# Fitting a nanobody to a collagen-like protein

How can a binder hold a surface where acidic and amide side chains lie among hydrophobic ones? Polar groups are already well served by water, so covering them pays only if the binder supplies suitable partners. That is the problem at this site on a collagen-like protein from Flavobacteriaceae. All structures and binding effects here are computed, not measured, and may be mistaken.

Target sequence: MVALSISCSAEDGQDAMDGATEPQGPAGEDGQHGQDGNANVVASDWFQVQYDEMSGANPPTWGVMSFQNDDIPEVDLEEFVETGGALLVYAKLYEGSDETDYMILSTPTTYGNLTFISGFRNTANGVTLAIQIESADVASLENIPNLTFRYVLVPATTTQAFGLDSDKLPKTFNEAVTLYGLDR

Starting nanobody: QVQLVESGGGSVQAGGSLRLSCAASGKGVRILAAGWFRQAPGKEREGVAALYSSRGSTYYADSVKGRFTVSLDNAKNTVYLQMNSLKPEDTALYYCAARTSPVGKFYDESSFRYWGQGTQVTVSA

Here is the predicted structure of the unmutated complex.
Amino acid sequence: MVALSISCSAEDGQDAMDGATEPQGPAGEDGQHGQDGNANVVASDWFQVQYDEMSGANPPTWGVMSFQNDDIPEVDLEEFVETGGALLVYAKLYEGSDETDYMILSTPTTYGNLTFISGFRNTANGVTLAIQIESADVASLENIPNLTFRYVLVPATTTQAFGLDSDKLPKTFNEAVTLYGLDR
Amino acid sequence: QVQLVESGGGSVQAGGSLRLSCAASGKGVRILAAGWFRQAPGKEREGVAALYSSRGSTYYADSVKGRFTVSLDNAKNTVYLQMNSLKPEDTALYYCAARTSPVGKFYDESSFRYWGQGTQVTVSA
Repeated sequence: MVALSISCSAEDGQDAMDGATEPQGPAGEDGQHGQDGNANVVASDWFQVQYDEMSGANPPTWGVMSFQNDDIPEVDLEEFVETGGALLVYAKLYEGSDETDYMILSTPTTYGNLTFISGFRNTANGVTLAIQIESADVASLENIPNLTFRYVLVPATTTQAFGLDSDKLPKTFNEAVTLYGLDR
Repeated sequence: QVQLVESGGGSVQAGGSLRLSCAASGKGVRILAAGWFRQAPGKEREGVAALYSSRGSTYYADSVKGRFTVSLDNAKNTVYLQMNSLKPEDTALYYCAARTSPVGKFYDESSFRYWGQGTQVTVSA
């Protein structure tokens, strides 16, 4: 369960970079790339586990990584969800010299002693993308190089253009790169 | 959006101490990582200290290790930089930076989305 506990909205969006002179503009990884036949698919880079919330147990038994809309300025997350866009989340595990990507669906996905849950949450601060990890000790997973994640946001117009729903979605990030023309 | 406001800068003699504060406010504020950067006149901005909020991992520039301590008060959404044994070379405009979501490695300057206006620190010999 994601609990970005925002009970009220604040308005003042004054933002600063390099001495607070520029407001937060449209970033979207230059916002230019998704137009060249990639059908406006947005993907993150690989990122290590970085929780914004963890259970109160010791050690903690679940943790959540959250992305608010301001974190993904290329996409209006509320519109994305309302129009039926698809969320794909991939995890990469290093075990010796072998690497395996796998898809984490919004329903629970178990790999070894880890359970992954991904999806969208309605919060007081708007729609939020969340990746939850459950295990006997989730804190031990923080910032290790052996476990990284990527999300891919596929607009509903793109899923319609490429065929059917979840049964046809790419199961690895390499497949998503090929299907949607993403940057590696 | 998150707004960051630094305070606590000022003038101090070499060997003295200052504590910088950076208060974060705004809709949905939760600091995942925070850092302090500084820019001396005529020089490029450089990283000073950073932390990852959930377990308190910290990183420091070699020039400040052992003298500066970065910390976060999650209840107040406030980042601190305790600066001890200050040297004239520490004179600079100090900026607070933060982010609220995972990005690659947690202390790289390019990964910080929100920035304060800066607070001046002047250390006289």

Numbering runs sequentially along each chain, without an antibody scheme. Of the nanobody's binding loops, CDR1 starts beside target D52, CDR2 reaches target Q50 and E142, and CDR3 spans target F47, Q50, M65, F67 and D71. Each trial makes one or more swaps in the working design, the best nanobody so far, and is compared with it.

## Trial 1: L32→S

Binder L32, in CDR1, grazes target Q50 and Y51. What happens with a small, polar serine here?

Result: The variant ranks lower, and its position on the target is uncertain. Leucine's bulk may support the loop despite its light contact. L32 stays.

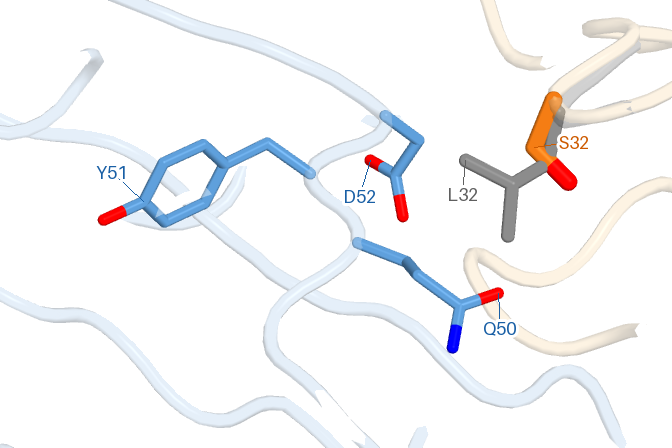
L32→S overlaid on the earlier pose near target Q50, Y51 and D52, with the old side chain gray, the new one orange and target residues blue. Here and below, any dashes link polar atoms that lie close in one sampled model; the description keeps to bonds found in a majority of the models.

## Trial 2: V103→R

In CDR3, binder V103 hydrogen-bonds to target Q50 through its backbone. How does a long, positive arginine fare?

Result: This is a predicted gain, and R103 joins the working design. The pose shifts, leaving R103 only brushing target F47 and Q50, while binder L32 settles against target D52. The benefit may come from repositioning, since arginine's own contacts explain little.

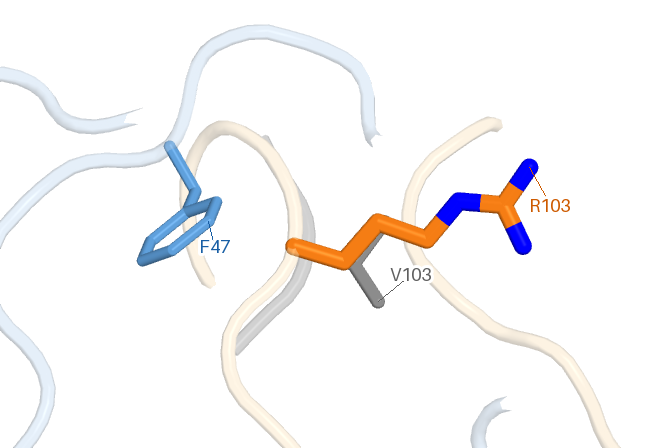
V103→R beside target F47.

## Trial 3: Y52→S

Binder Y52, in CDR2, rests against target Q50 and E142, and hydrogen-bonds to E142 and the backbone of target Y51. What follows from keeping a hydroxyl but removing the ring?

Result: The predicted loss is large, with no reliable placement, so Y52 stays. Serine is probably too short to reach the same partners.

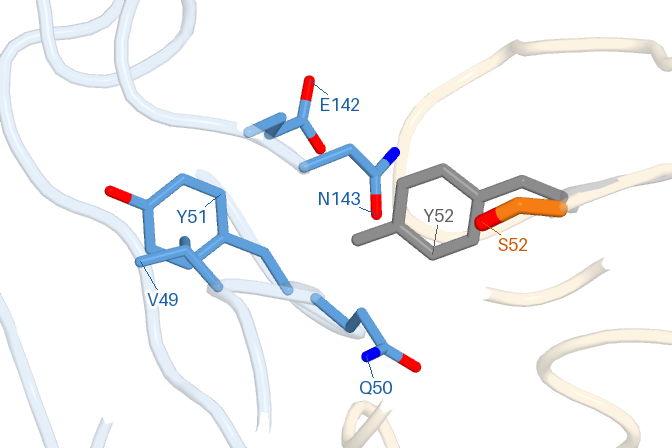
Y52→S on the earlier pose, near target Q50, Y51 and E142.

## Trial 4: R55→L

Binder R55, in CDR2, lies against target M54, A139 and E142. How does an uncharged leucine compare?

Result: It ranks far lower and has no dependable binding arrangement. Arginine's reach, or its charge near acidic E142, likely matters, and R55 is kept.

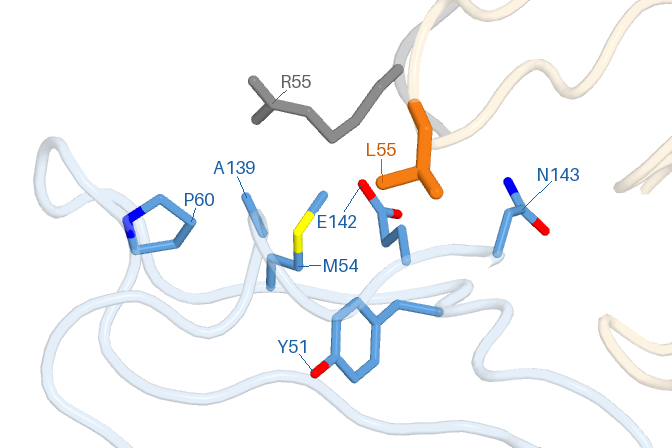
R55→L on the earlier pose, with target M54, P60, A139 and E142.

## Trial 5: R99→K + P102→L + R103→D

In the binder's CDR3, R99 hydrogen-bonds to target Q50, P102 nestles among target F47, Q50, M65 and F67, and R103 skims F47 and Q50. What do a shorter cation, a leucine and a charge reversal do together?

Result: They are predicted to diminish binding greatly and are dropped. No clear pose emerges. Losing proline's rigidity or adding an acid near an acidic surface could be responsible, but the effects cannot be separated.

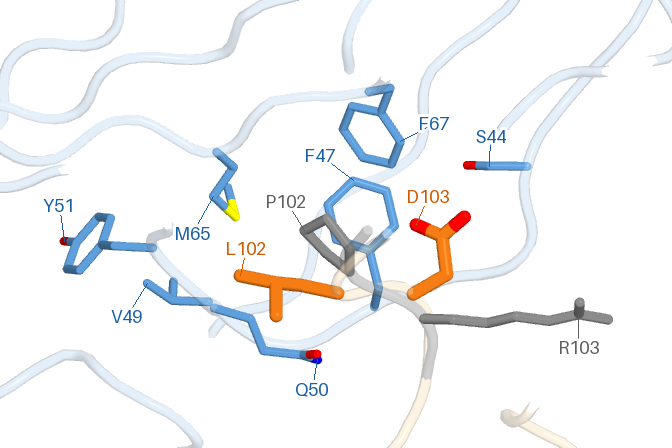
P102→L and R103→D on the earlier pose, near target F47, Q50, M65 and F67.

## Trial 6: G28→K + R55→S + F106→Y

Binder G28, in CDR1, lightly meets target Q68 and N125. Binder R55 contacts target M54, A139 and E142, while F106, in CDR3, grazes target Q50 and N143. What if CDR1 gains a charge, CDR2 gives one up and CDR3 adds a hydroxyl?

Result: The combination ranks far lower, cannot be placed reliably and is set aside. Removing R55 is a plausible cause, given trial 4, though the other swaps may contribute.

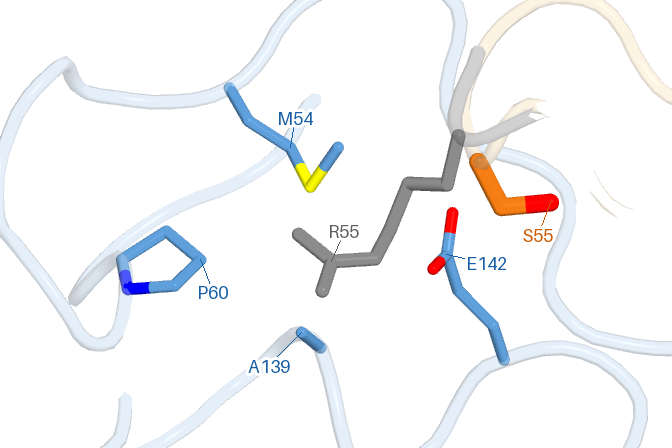
R55→S on the earlier pose, beside target M54, P60, A139 and E142.

## Trial 7: F106→S

Binder F106 offers a large hydrophobic ring to target Q50 and N143, with only marginal contact. What does serine do in its place?

Result: The swap is predicted to boost binding and is carried forward. S106 hydrogen-bonds to target N143, and neighboring binder K105 now leans on target Q48. A small polar group seems to suit these amides better than the ring does.

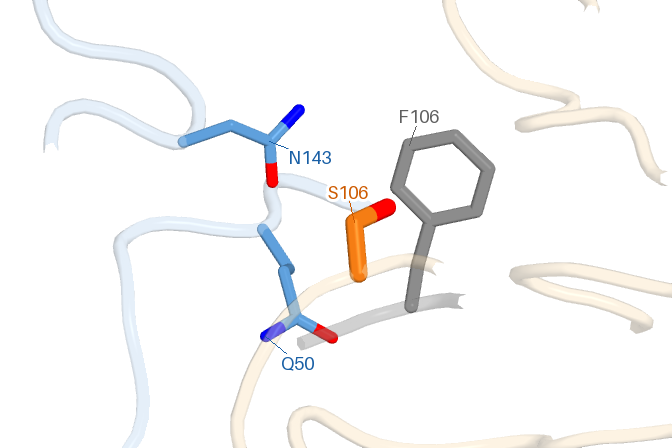
F106→S with target Q50 and N143.

## Trial 8: G28→R + L32→I + Y52→R

Binder G28 sits at the edge of target Q68 and N125, and binder L32 contacts target Q50 and D52. Binder Y52 still engages target Q50, Y51 and E142. How do two arginines and a leucine isomer fare?

Result: They bring a large predicted loss and an unresolved pose, so none is kept. Altered packing around target Q50 is one possibility, but this trial cannot single out a swap.

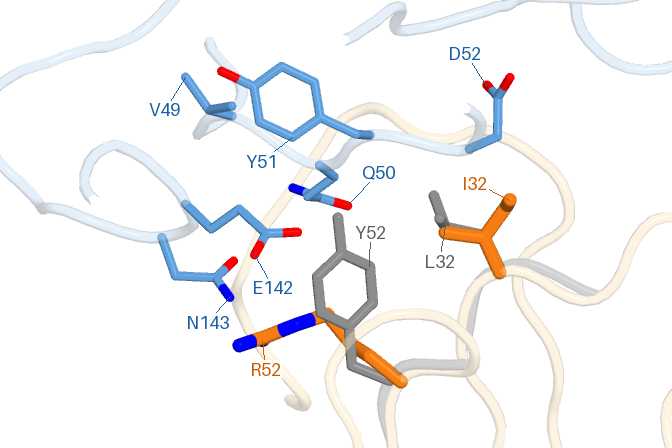
Y52→R and L32→I on the earlier pose, near target Q50, Y51, D52 and E142.

## Trial 9: Y52→R

Binder Y52 covers target Q50 and hydrogen-bonds to the target's E142 and Y51 backbone. What does arginine do as the only swap?

Result: The variant ranks far lower, with no trustworthy pose, and Y52 remains. In this setting, a positive charge near E142 apparently cannot replace tyrosine's fit.

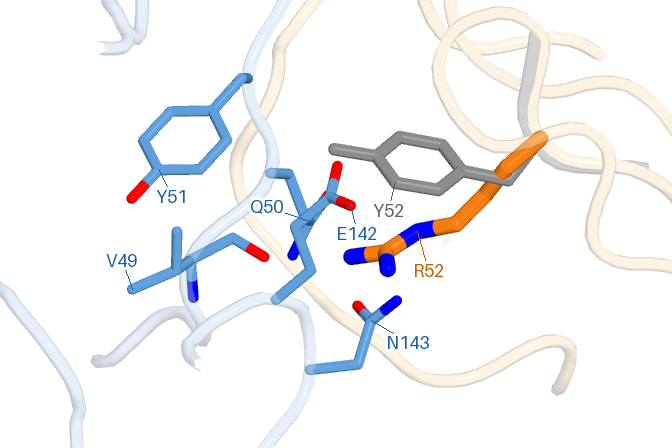
Y52→R on the earlier pose, with target Q50, Y51 and E142.

## Trial 10: L32→I

Binder L32 presses against target Q50 and D52. Isoleucine is the same size but branches closer to the backbone. Does that matter?

Result: The predicted loss is large, and leucine is retained. The pose shifts: I32 keeps target D52 but loses Q50, and binder R113 parts from target P73. Together with trial 1, this suggests that leucine's particular shape counts.

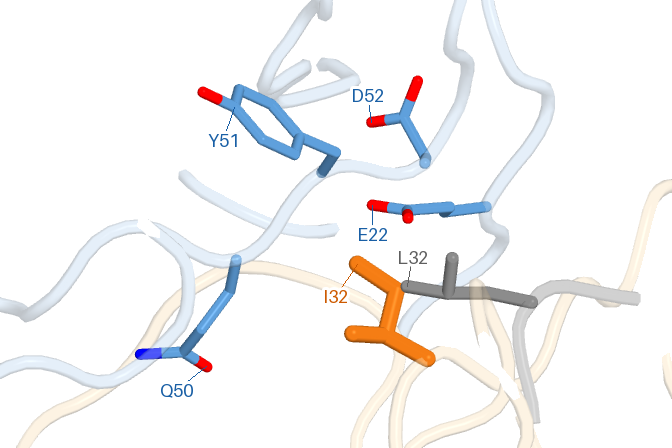
L32→I near target Q50, Y51 and D52.

## Trial 11: Y52→R + R99→K + Y107→W

Binder Y52 contacts target Q50, Y51 and E142, and binder R99 hydrogen-bonds to Q50. Binder Y107, in CDR3, has no lasting target contact. What happens when arginine at 52 comes with a shorter cation and a larger ring?

Result: The variant ranks far higher, and all three swaps enter the working design. R52 lies against target Q50 and forms a salt bridge with target E142. K99 keeps the hydrogen bond to Q50, and W107 makes no persistent target contact.

Nearby contacts reorganize. Binder S54 loses its hydrogen bond to E142. Binder R55 leaves target A139 and E142 to rest on target P60 and bond to the backbone of target S55. The backbone of binder S106 gains a hydrogen bond to target Q48.

Y52→R alone was a large predicted loss in the same working design, so K99, W107 or both make the difference. They may reshape the loops to accommodate R52, but their separate roles are untested.

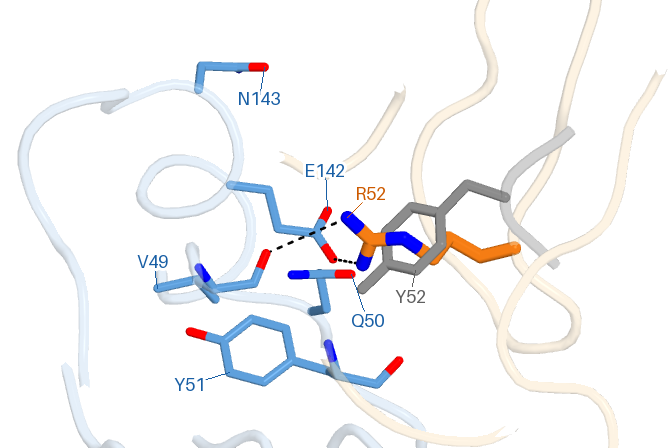
Y52→R among target Q50, Y51, E142 and N143.

## Trial 12: R30→Q

Binder R30, in CDR1, forms a salt bridge with target D52. How does polar but neutral glutamine compare?

Result: Predicted binding diminishes sharply, so R30 stays. The nanobody adopts a different pose, in which Q30 lies against target Q48 and hydrogen-bonds to it through the binder backbone. The salt bridge probably helps set the nanobody's orientation.

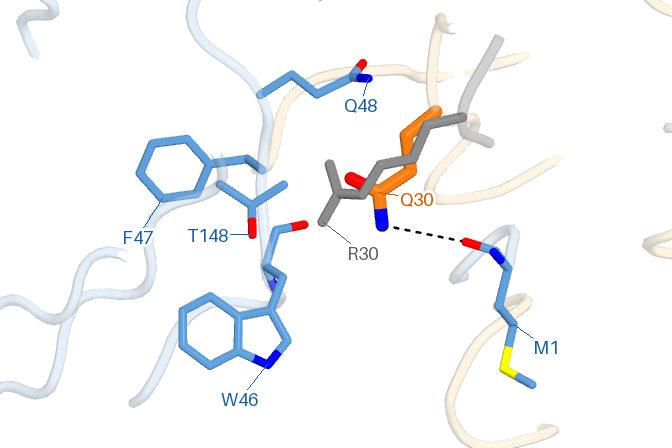
R30→Q with the old binder overlaid on the new pose, near target W46, F47 and Q48.

## Trial 13: S57→Y + K105→S + S106→Y

Binder S57, in CDR2, just reaches target E142. Binder K105 rests on target Q48, and binder S106 hydrogen-bonds to Q48 through both backbone and side chain. What comes of enlarging both serines and shortening the lysine?

Result: This set ranks far lower, lacks a convincing pose and is discarded. Disruption around Q48 is a reasonable guess, although tyrosine at 57 could also crowd the interface.

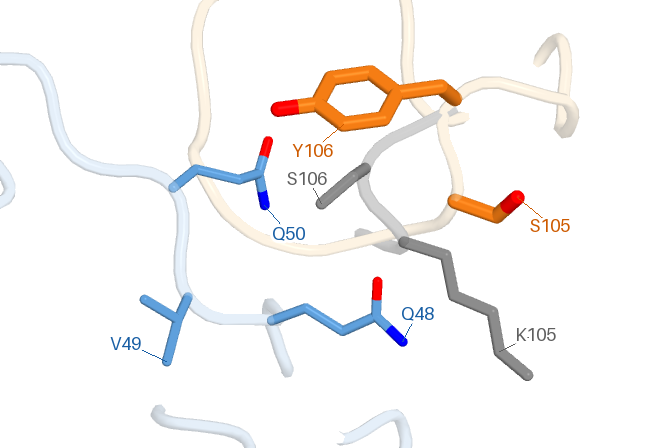
S106→Y and K105→S on the earlier pose, beside target Q48, V49 and Q50.

## Trial 14: P102→Q

Binder P102 sits among target F47, Q50, M65 and F67. What is the effect of a flexible, polar glutamine here?

Result: A large predicted loss follows, with the binding geometry in doubt, and P102 is kept. Proline's compact nonpolar ring probably suits this mostly hydrophobic patch while stiffening CDR3. An amide would be costly to bury there.

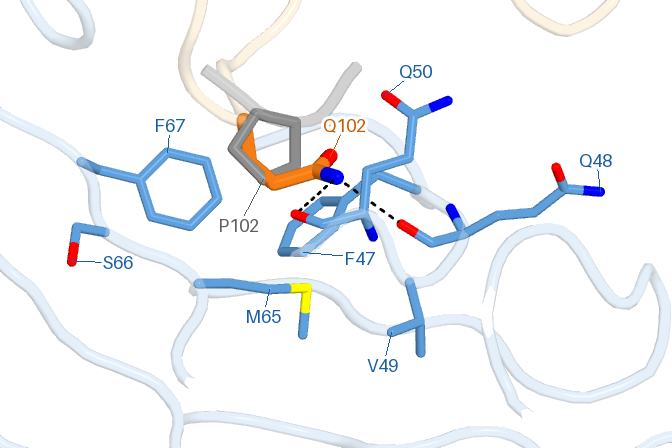
P102→Q with target F47, Q50, M65 and F67.

## Trial 15: R52→Y + T100→Y + S106→I

Binder R52 contacts target Q50 and pairs with target E142. In CDR3, binder T100 hydrogen-bonds to target D71, and binder S106 to target Q48. How does restoring tyrosine at 52 fare alongside two bulkier residues?

Result: The variant ranks far lower and finds no well-defined pose, leaving the working design unchanged. The swaps remove a charge pair and may disturb both hydrogen-bonding sites, so the loss cannot be assigned to tyrosine at 52 alone.

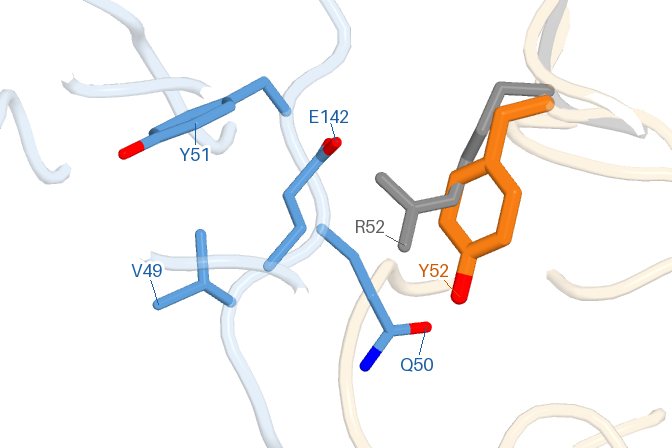
R52→Y on the earlier pose, near target Q50, Y51 and E142.

## Trial 16: K99→T + P102→N + K105→Q

Binder K99 hydrogen-bonds to target Q50, binder P102 occupies the hydrophobic patch, and binder K105 contacts target Q48. What if all three become neutral and polar?

Result: The swaps are predicted to diminish binding greatly, with no secure placement, and are not kept. Trial 14 makes proline's removal a likely contributor, though losing two positive charges may also matter.

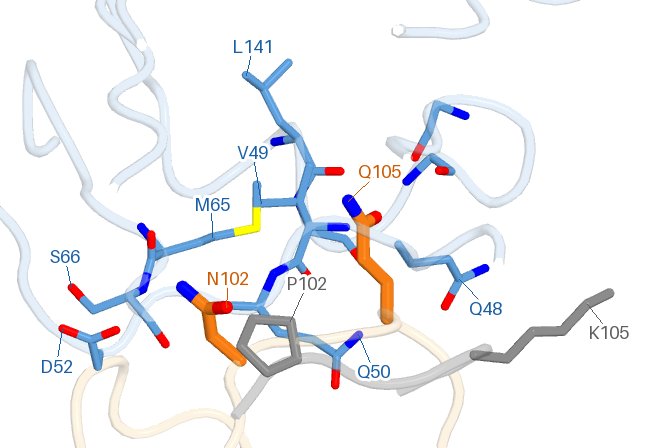
P102→N and K105→Q on the earlier pose, near target Q48, Q50 and M65.

## Trial 17: R113→F

Binder R113, in CDR3, makes only glancing contact with target D70 and D71. How does an aromatic ring fare there?

Result: It ranks far lower, its pose is uncertain, and R113 stays. Such light contacts do not explain so large a loss. Longer-range attraction to the two aspartates may be involved.

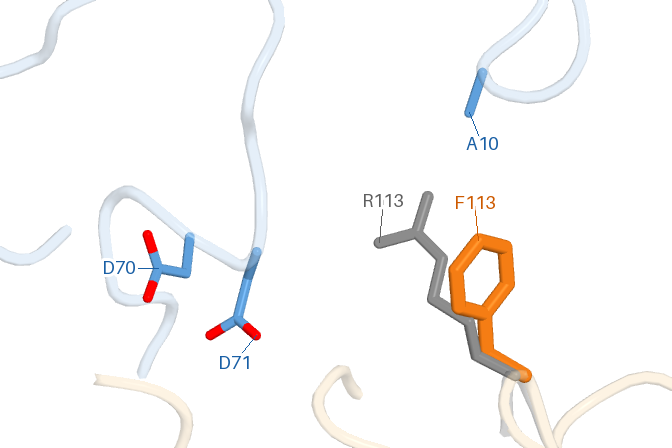
R113→F on the earlier pose, beside target D70 and D71.

## What this target wants from a binder

The best design is the one from trial 11, which ranks far higher than the start and has a confidently predicted interface. It carries Y52→R + R99→K + V103→R + F106→S + Y107→W.

Final nanobody: QVQLVESGGGSVQAGGSLRLSCAASGKGVRILAAGWFRQAPGKEREGVAALRSSRGSTYYADSVKGRFTVSLDNAKNTVYLQMNSLKPEDTALYYCAAKTSPRGKSWDESSFRYWGQGTQVTVSA

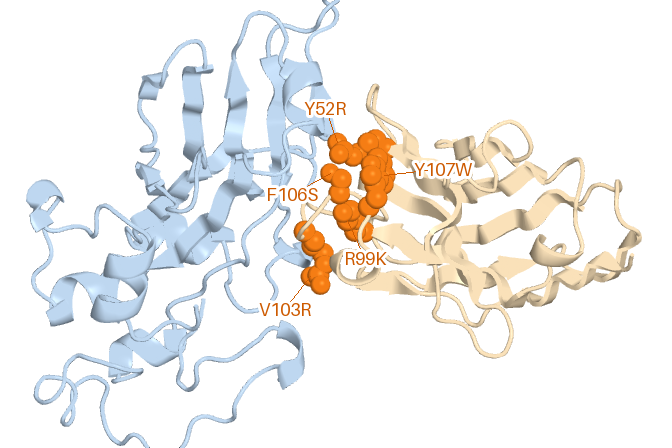
The final complex, with the target pale blue, the binder pale orange and side chains that differ from the start as orange spheres.

The predictions favor a compact hydrophobic contact surrounded by polar partners. Binder P102 sits against target F47, M65 and F67. Target Q50 takes hydrogen bonds from binder K99 and the backbones of binder R103 and G104, while binder L32 and R52 lie against it. Binder G104, K105 and S106 hold target Q48, with a small polar side chain favored at 106, and binder T100 bonds to target D71.

They also favor positive side chains facing the target's acids: binder R30 at target D52, binder R113 near target D70 and D71, and binder R52 at target E142, the last only in the company of K99 and W107. Binder R55 supplies a long reach to target M54 and P60 and to the backbones of target S55 and A57.

The predictions argue against replacing binder P102, shrinking or rebranching binder L32, shrinking position 52 to serine, or neutralizing binder R30, R55 or R113. These preferences depend on context, since a swap that ranks lower alone can belong to a combination that ranks higher.